A lone phenylalanine, set in a loop near the end of the chain, marks one side of a mostly loop-built site on the target, a bacterial dinitrogenase iron-molybdenum cofactor biosynthesis domain-containing protein.

Target sequence: MPATLLIPLYRDEVAPRFDLAGEVLLVTLDAEGTETERSSVVLAHASSEDICRMALEEKVRTVICSGIDEEFWQYLRWKRIEVIDNVIGPVEEALRRHAAGMLRSGDILFHREGA

The starting design is a helical minibinder of 94 residues: MSEAEKKIEEMIEEIKSAGVREAIKLLFDFVIELYKKNLLSPLELRYGLSIVWARAQGKEIDEEDIEELRKVSGGKSPLAEAIIELAKDLEKRR

Here is the predicted structure of the unmutated complex.
Amino acid sequence: MPATLLIPLYRDEVAPRFDLAGEVLLVTLDAEGTETERSSVVLAHASSEDICRMALEEKVRTVICSGIDEEFWQYLRWKRIEVIDNVIGPVEEALRRHAAGMLRSGDILFHREGA
Amino acid sequence: MSEAEKKIEEMIEEIKSAGVREAIKLLFDFVIELYKKNLLSPLELRYGLSIVWARAQGKEIDEEDIEELRKVSGGKSPLAEAIIELAKDLEKRR
């Protein structure tokens, strides 16, 4: 099924805090999980409420984020939006892992030396 | 002093000498580099990035994040304290 993802954004990385994100990436995937469209939206003010409103208006299926207040985590889930939270690292790696079904809450996408 | 310690000190001096916008980017990258070098735990990375990013967005540093970083680092980590001090210095340079 086609799906829209929402990712709070800092540079090329998942924004460390949902409530402080000044930019949001919207990614549309086709039924095979292939990206068909993306756009970024700059917010006039960082606002968890506005991001949640955008998620509803854009019919977002999945939010990929890092730190998120439990109130907003529960709200999105209540609205039947999947939340993959506590993700740290590059957005492109998050998208690759999500497309492969391998992205999990808590994932840190930077590799450590000595592994 | 080890080569790794010298490199870290050089990165800190670069952050201190850069303009505010560049210093924020360098500090963010510094925290990530420490994690990549196994010098920060996953929790230290998380709280360190949260602290630095508040400054990147022009917001006050959340004291709860500082408390958590100190807690998860055992309360005496020179690297955790360096991250905190560098972020606070950027807050004052506005």

Every structure and outcome here is predicted, and none comes from measurement. Each candidate is made from, and compared with, the best design so far, called the incumbent. All substitutions are in the binder.

## Candidate 1

What happens with D29S in helix 2 and L45I in helix 3?

Result: Computed binding holds steady, and the incumbent stays. S29 gives up the salt bridge to target R11, while I45 keeps target I88 but loses I108. Binder Q57 gains a hydrogen bond to the backbone of target L20, which may offset these losses.

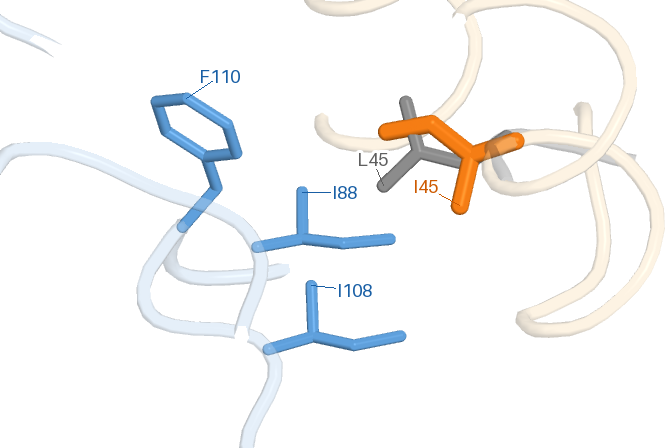
L45I beside target I88, I108 and F110, with the old side chain gray, the new one orange and target residues blue. Each close-up shows one of several predicted models, with close polar atoms joined by dashes; the text follows the consensus of the predictions, so the two can differ.

## Candidate 2

How do two aromatic substitutions in helix 3, P42W and A54Y, fare?

Result: Computed binding goes down. In the incumbent, P42 rests against target I108 and A54 grazes target L20. The candidate cannot be placed reliably, so crowding by either large ring is only an inference.

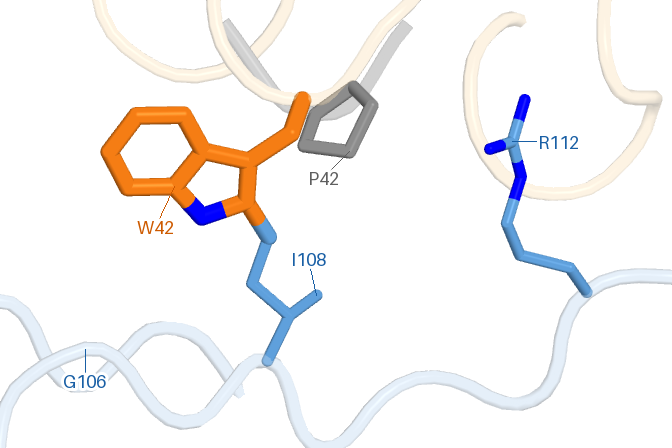
P42W with target G106, I108 and R112.

## Candidate 3

What does K37R, a swap of positive side chains in helix 2, do?

Result: Computed binding is about the same, so K37 stays. Its salt bridge to target E113 becomes a glancing contact with arginine, suggesting that this bridge contributes little.

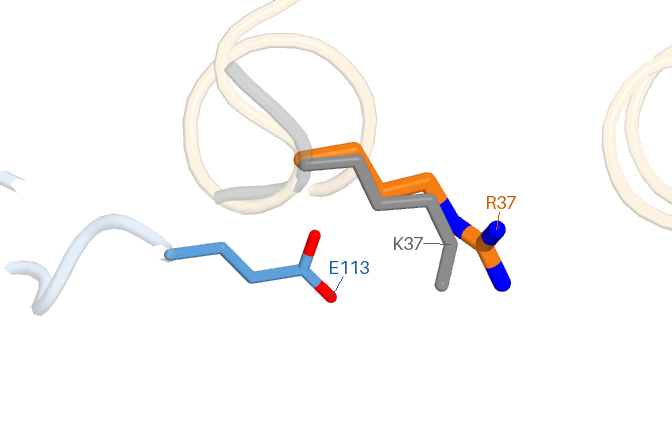
K37R beside target E113.

## Candidate 4

What follows from F28R in helix 2 and N38G in the next loop?

Result: The pair sends computed binding down. F28 normally nestles among target Y10, R11, E13 and P16, and N38 hydrogen-bonds to target R112. No dependable complex emerges. Burying a charge in place of the ring could be costly, as could loosening the loop with glycine.

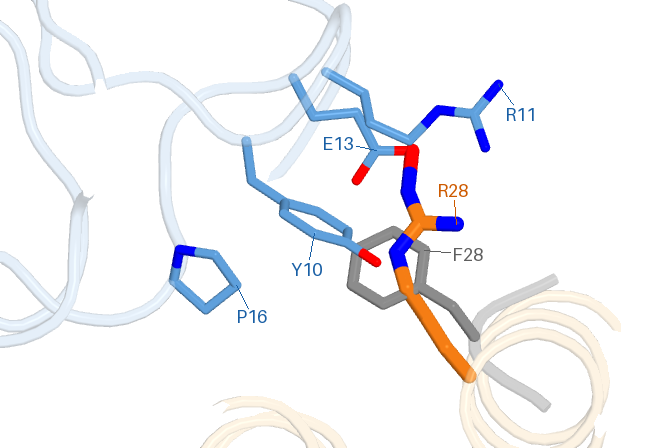
F28R among target Y10, R11, E13 and P16.

## Candidate 5

How does the interface respond to Y35K in helix 2?

Result: Computed binding goes down sharply. The tyrosine lies against target I108, F110 and R112, whereas the lysine variant finds no convincing placement. A flexible, charged chain probably cannot replace the ring's broad face.

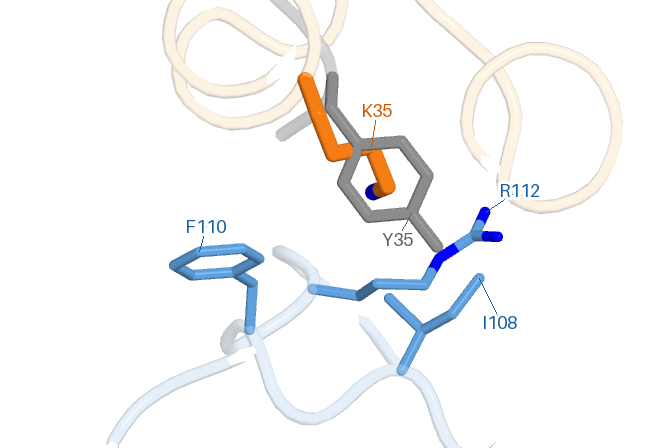
Y35K with target I108, F110 and R112.

## Candidate 6

What comes of reversing a charge in helix 3 with R46E?

Result: Computed binding goes far down. R46 hydrogen-bonds to the backbone of target N86 and lies along N86 and I88. The variant's position is uncertain, but glutamate is shorter and cannot donate that bond, a plausible source of the loss.

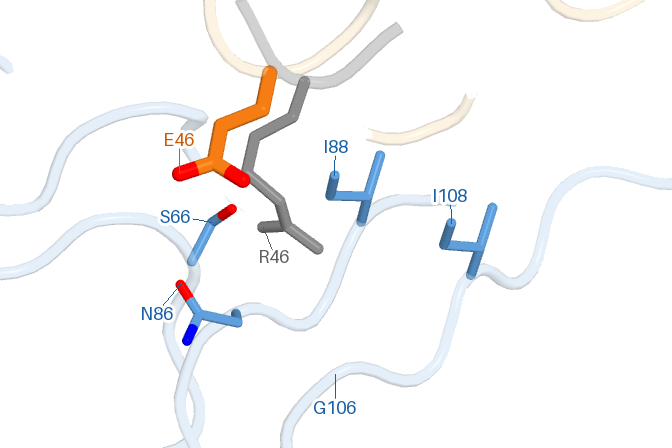
R46E near target S66, N86, I88 and I108.

## Candidate 7

What comes of reversing a charge in helix 2 with K25E?

Result: Computed binding goes up, and this becomes the incumbent. K25 only brushes target R11, and E25 brushes both Y10 and R11. A negative charge likely suits the nearby arginine better than a positive one, even with little direct contact. Binder R46 also gains a hydrogen bond to target N86.

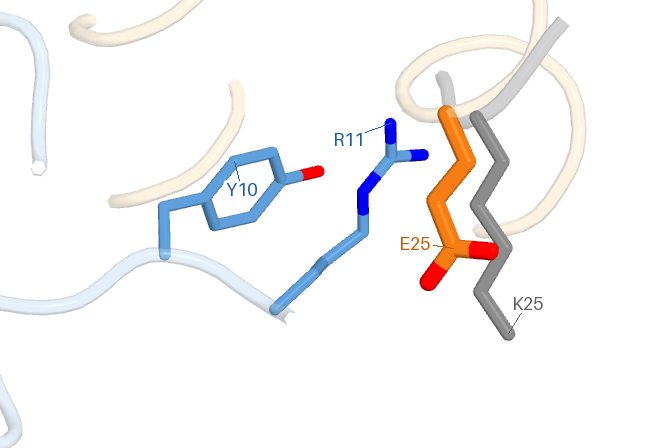
K25E beside target Y10 and R11.

## Candidate 8

What do W53F and Q57W do together in helix 3?

Result: Up goes computed binding, and both substitutions carry forward. F53 keeps the tryptophan's target partners: Y10, A15, P16, R17, L20 and A21. Where Q57 leans on target L20, W57 hydrogen-bonds to its backbone and spreads onto A21 and G22 as well. That wider coverage may help, though neither substitution is tested alone.

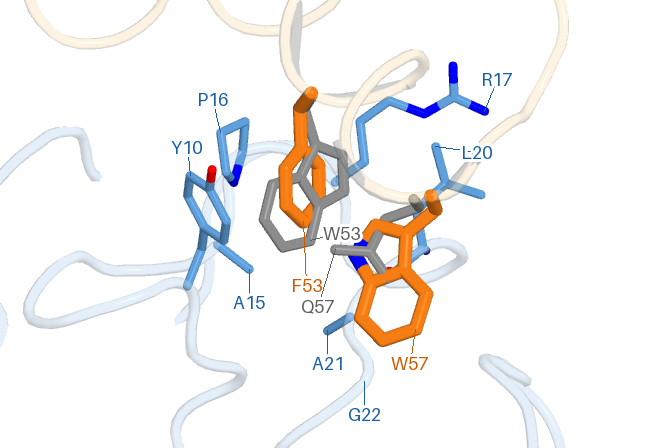
W53F and Q57W with target Y10, A15, P16, R17, L20, A21 and G22.

## Candidate 9

How do K7L in helix 1 and F28Y in helix 2 compare with the incumbent?

Result: Computed binding stays level, and neither is kept. Position 7 has no lasting target contact either way. Y28 still meets target Y10 and P16, loses R11 and hydrogen-bonds to E13. The new bond may be offset as binder D29 nears the like-charged target E13 and binder K37 loses its bridge to target E113.

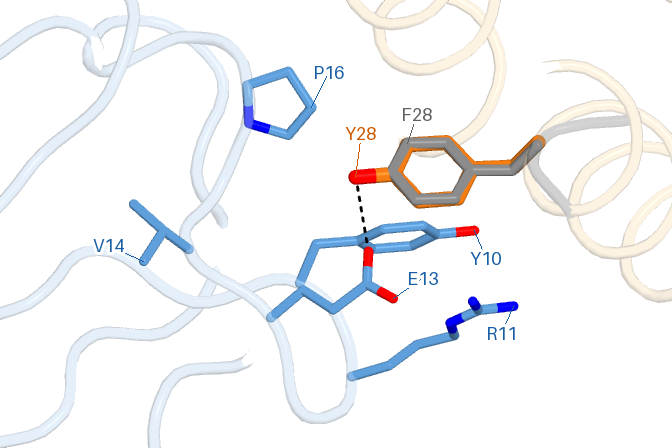
F28Y among target Y10, R11, E13 and P16.

## Candidate 10

What is the effect of an acidic side chain at position 35, Y35E?

Result: Computed binding goes down steeply. The ring that covers target I108, F110 and R112 is gone, and no trustworthy complex is predicted. Since both charges fare badly here, lost aromatic packing is a likelier cause than the sign of the charge.

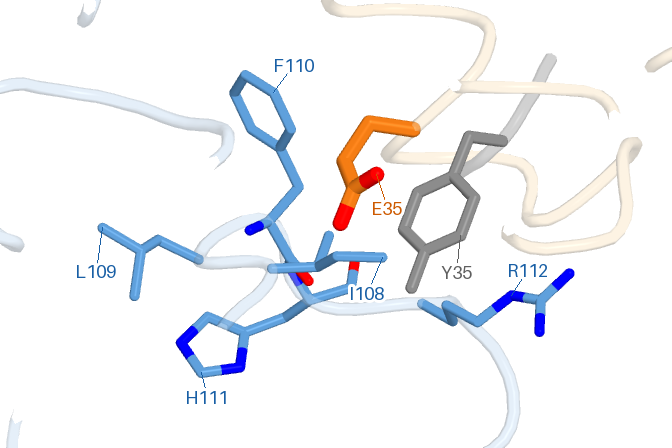
Y35E laid onto the earlier design's pose, near target I108, F110 and R112.

## Candidate 11

What happens when F28L and D29F move the phenylalanine one position along helix 2?

Result: The move takes computed binding far down. L28 keeps target P16 and picks up R17, but leaves Y10, R11 and E13. F29 trades the bridge to target R11 for contact with Y10 and P16. Binder L49, F53 and A56 lose target P16, A15 and Y10 respectively, suggesting that helix 3 is unsettled too.

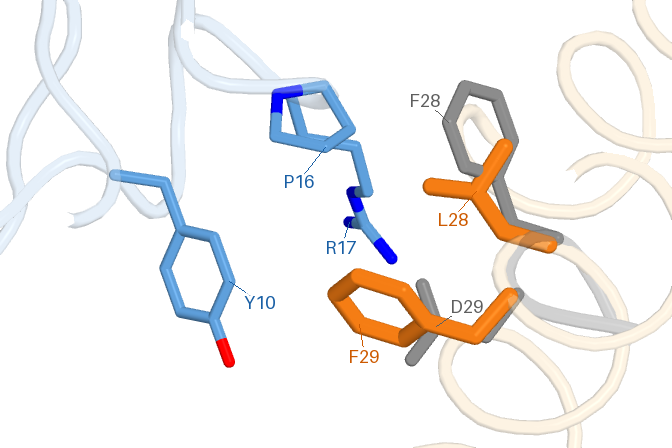
F28L and D29F near target Y10, P16 and R17, with the old binder laid onto the new pose.

## Candidate 12

How does helix 2 fare with I32F and K36R?

Result: Computed binding goes down by a wide margin. F32 retains target F110 and adds E13. R36 keeps the backbone-to-backbone hydrogen bond with target E113 but leaves F110, while binder L49 gains target I88. A poorer fit around F110 is possible, but the contacts do not explain so large a fall.

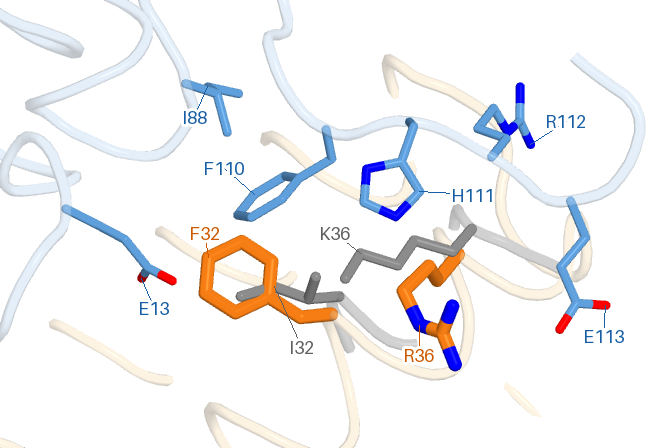
I32F and K36R with target E13, I88, F110 and E113.

## Candidate 13

What do K37R in helix 2 and W57M in helix 3 produce?

Result: Computed binding goes up sharply, making this the incumbent. Yet R37 loses the bridge to target E113, and M57 merely skims target L20 and G22, without the tryptophan's hydrogen bond or close packing. These contacts do not explain the gain. The neutral showing of K37R in candidate 3 points toward W57M, although that test uses a different background.

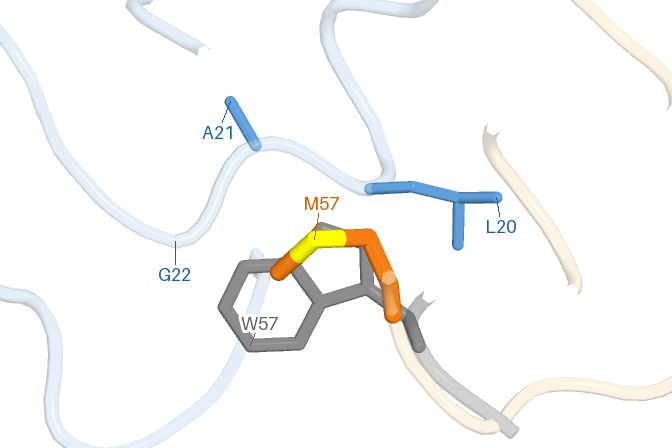
W57M beside target L20, A21 and G22.

## Candidate 14

What follows from enlarging two helix 2 residues with D29E and I32W?

Result: The combination drives computed binding far down. E29 loses the salt bridge to target R11, while W32 reaches beyond target F110 to I88, G89 and I108. Binder E25 loses a backbone hydrogen bond to target R11, and binder F28 parts from target R11 and P16. The bulky ring may lever the helix aside, outweighing new contacts from binder M57 and D62 to target Y10 and R17 respectively.

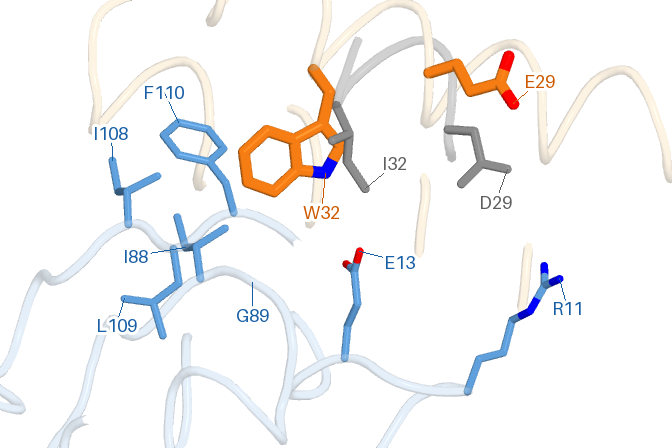
D29E and I32W with target R11, I88, G89, I108 and F110.

## Candidate 15

Where do R46K and S50I in helix 3 leave the design?

Result: Computed binding is essentially unchanged, and the incumbent stands. K46 keeps target I88 but loses N86, hydrogen bond included. I50 adds target P16 to the serine's contact with R17. Either that compensates, or a long positive side chain at 46 matters more than the bond itself.

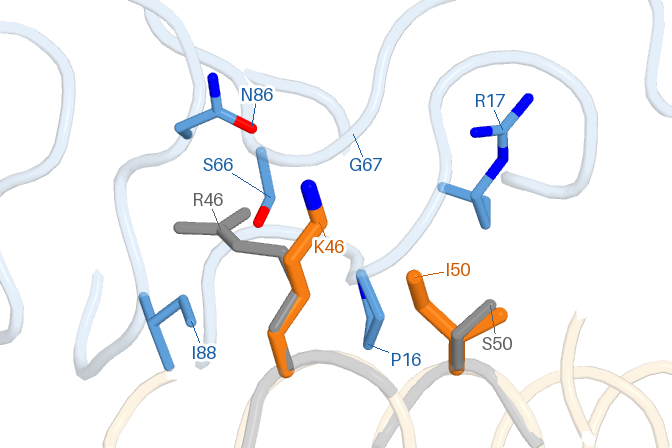
R46K and S50I with target P16, R17, N86 and I88.

## Candidate 16

What does A56M do in helix 3?

Result: This single substitution sends computed binding down steeply. Both side chains sit against target Y10, but binder E25 exchanges its backbone hydrogen bond to target R11 for a bond to Y10. There may be room for only a small residue here, with methionine disturbing its neighbors.

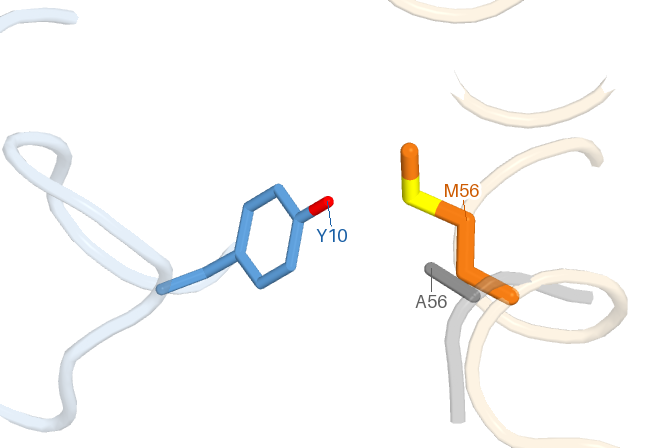
A56M beside target Y10.

## Candidate 17

What happens with K59E in a loop and E68M in helix 4?

Result: Computed binding scarcely moves, and neither is adopted. E59 settles against target L20, which the lysine only grazes, and position 68 remains without a stable partner. Binder R37 draws closer to target E113. These contacts appear to matter little.

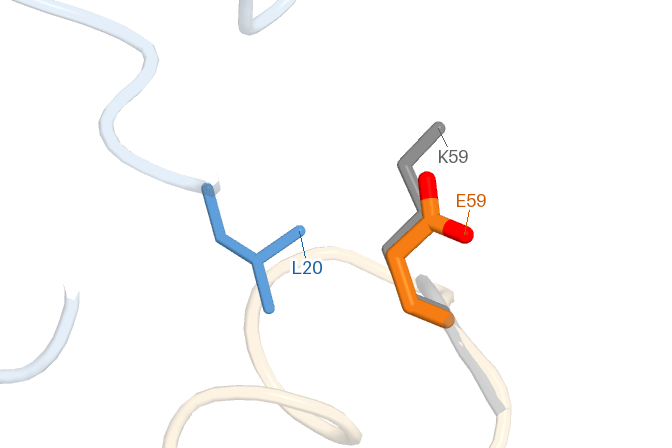
K59E beside target L20.

## What the target wants

The best design is candidate 13, with computed binding far above the start. It differs from the starting sequence by K25E, K37R, W53F and Q57M.

Final sequence: MSEAEKKIEEMIEEIKSAGVREAIELLFDFVIELYKRNLLSPLELRYGLSIVFARAMGKEIDEEDIEELRKVSGGKSPLAEAIIELAKDLEKRR

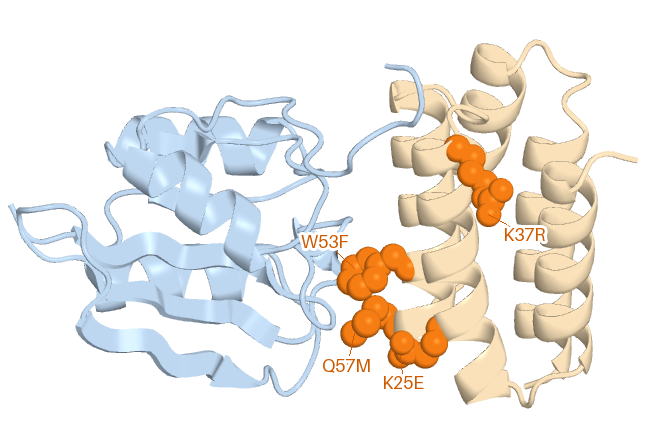
The final complex, with the target pale blue, the binder pale orange and side chains that differ from the start as orange spheres.

The predictions favor two binder helices covering two largely nonpolar patches. Around target Y10 and P16, they favor aromatic rings at binder positions 28 and 53, supported by L49 and a small residue at 56. Around target I88, I108 and F110, they favor the ring of binder Y35, flanked by the moderately sized I32, P42 and L45.

Polar contacts frame these patches. The favored design sets acidic E25 and D29 against target R11, and D65 against target R17. It offers target N86 and I88 a long, positive side chain from position 46, while binder K36, N38 and L40 supply hydrogen bonds to target R112 and E113. Methionine appears preferable to tryptophan at 57, for reasons the contacts leave open.

The predictions argue most clearly against a charge at binder position 35, an acid at 46 and bulk at 56. Paired substitutions also caution against removing the ring at 28 or adding rings at 29, 32, 42 or 54. A side chain that touches more of this target does not necessarily raise computed binding.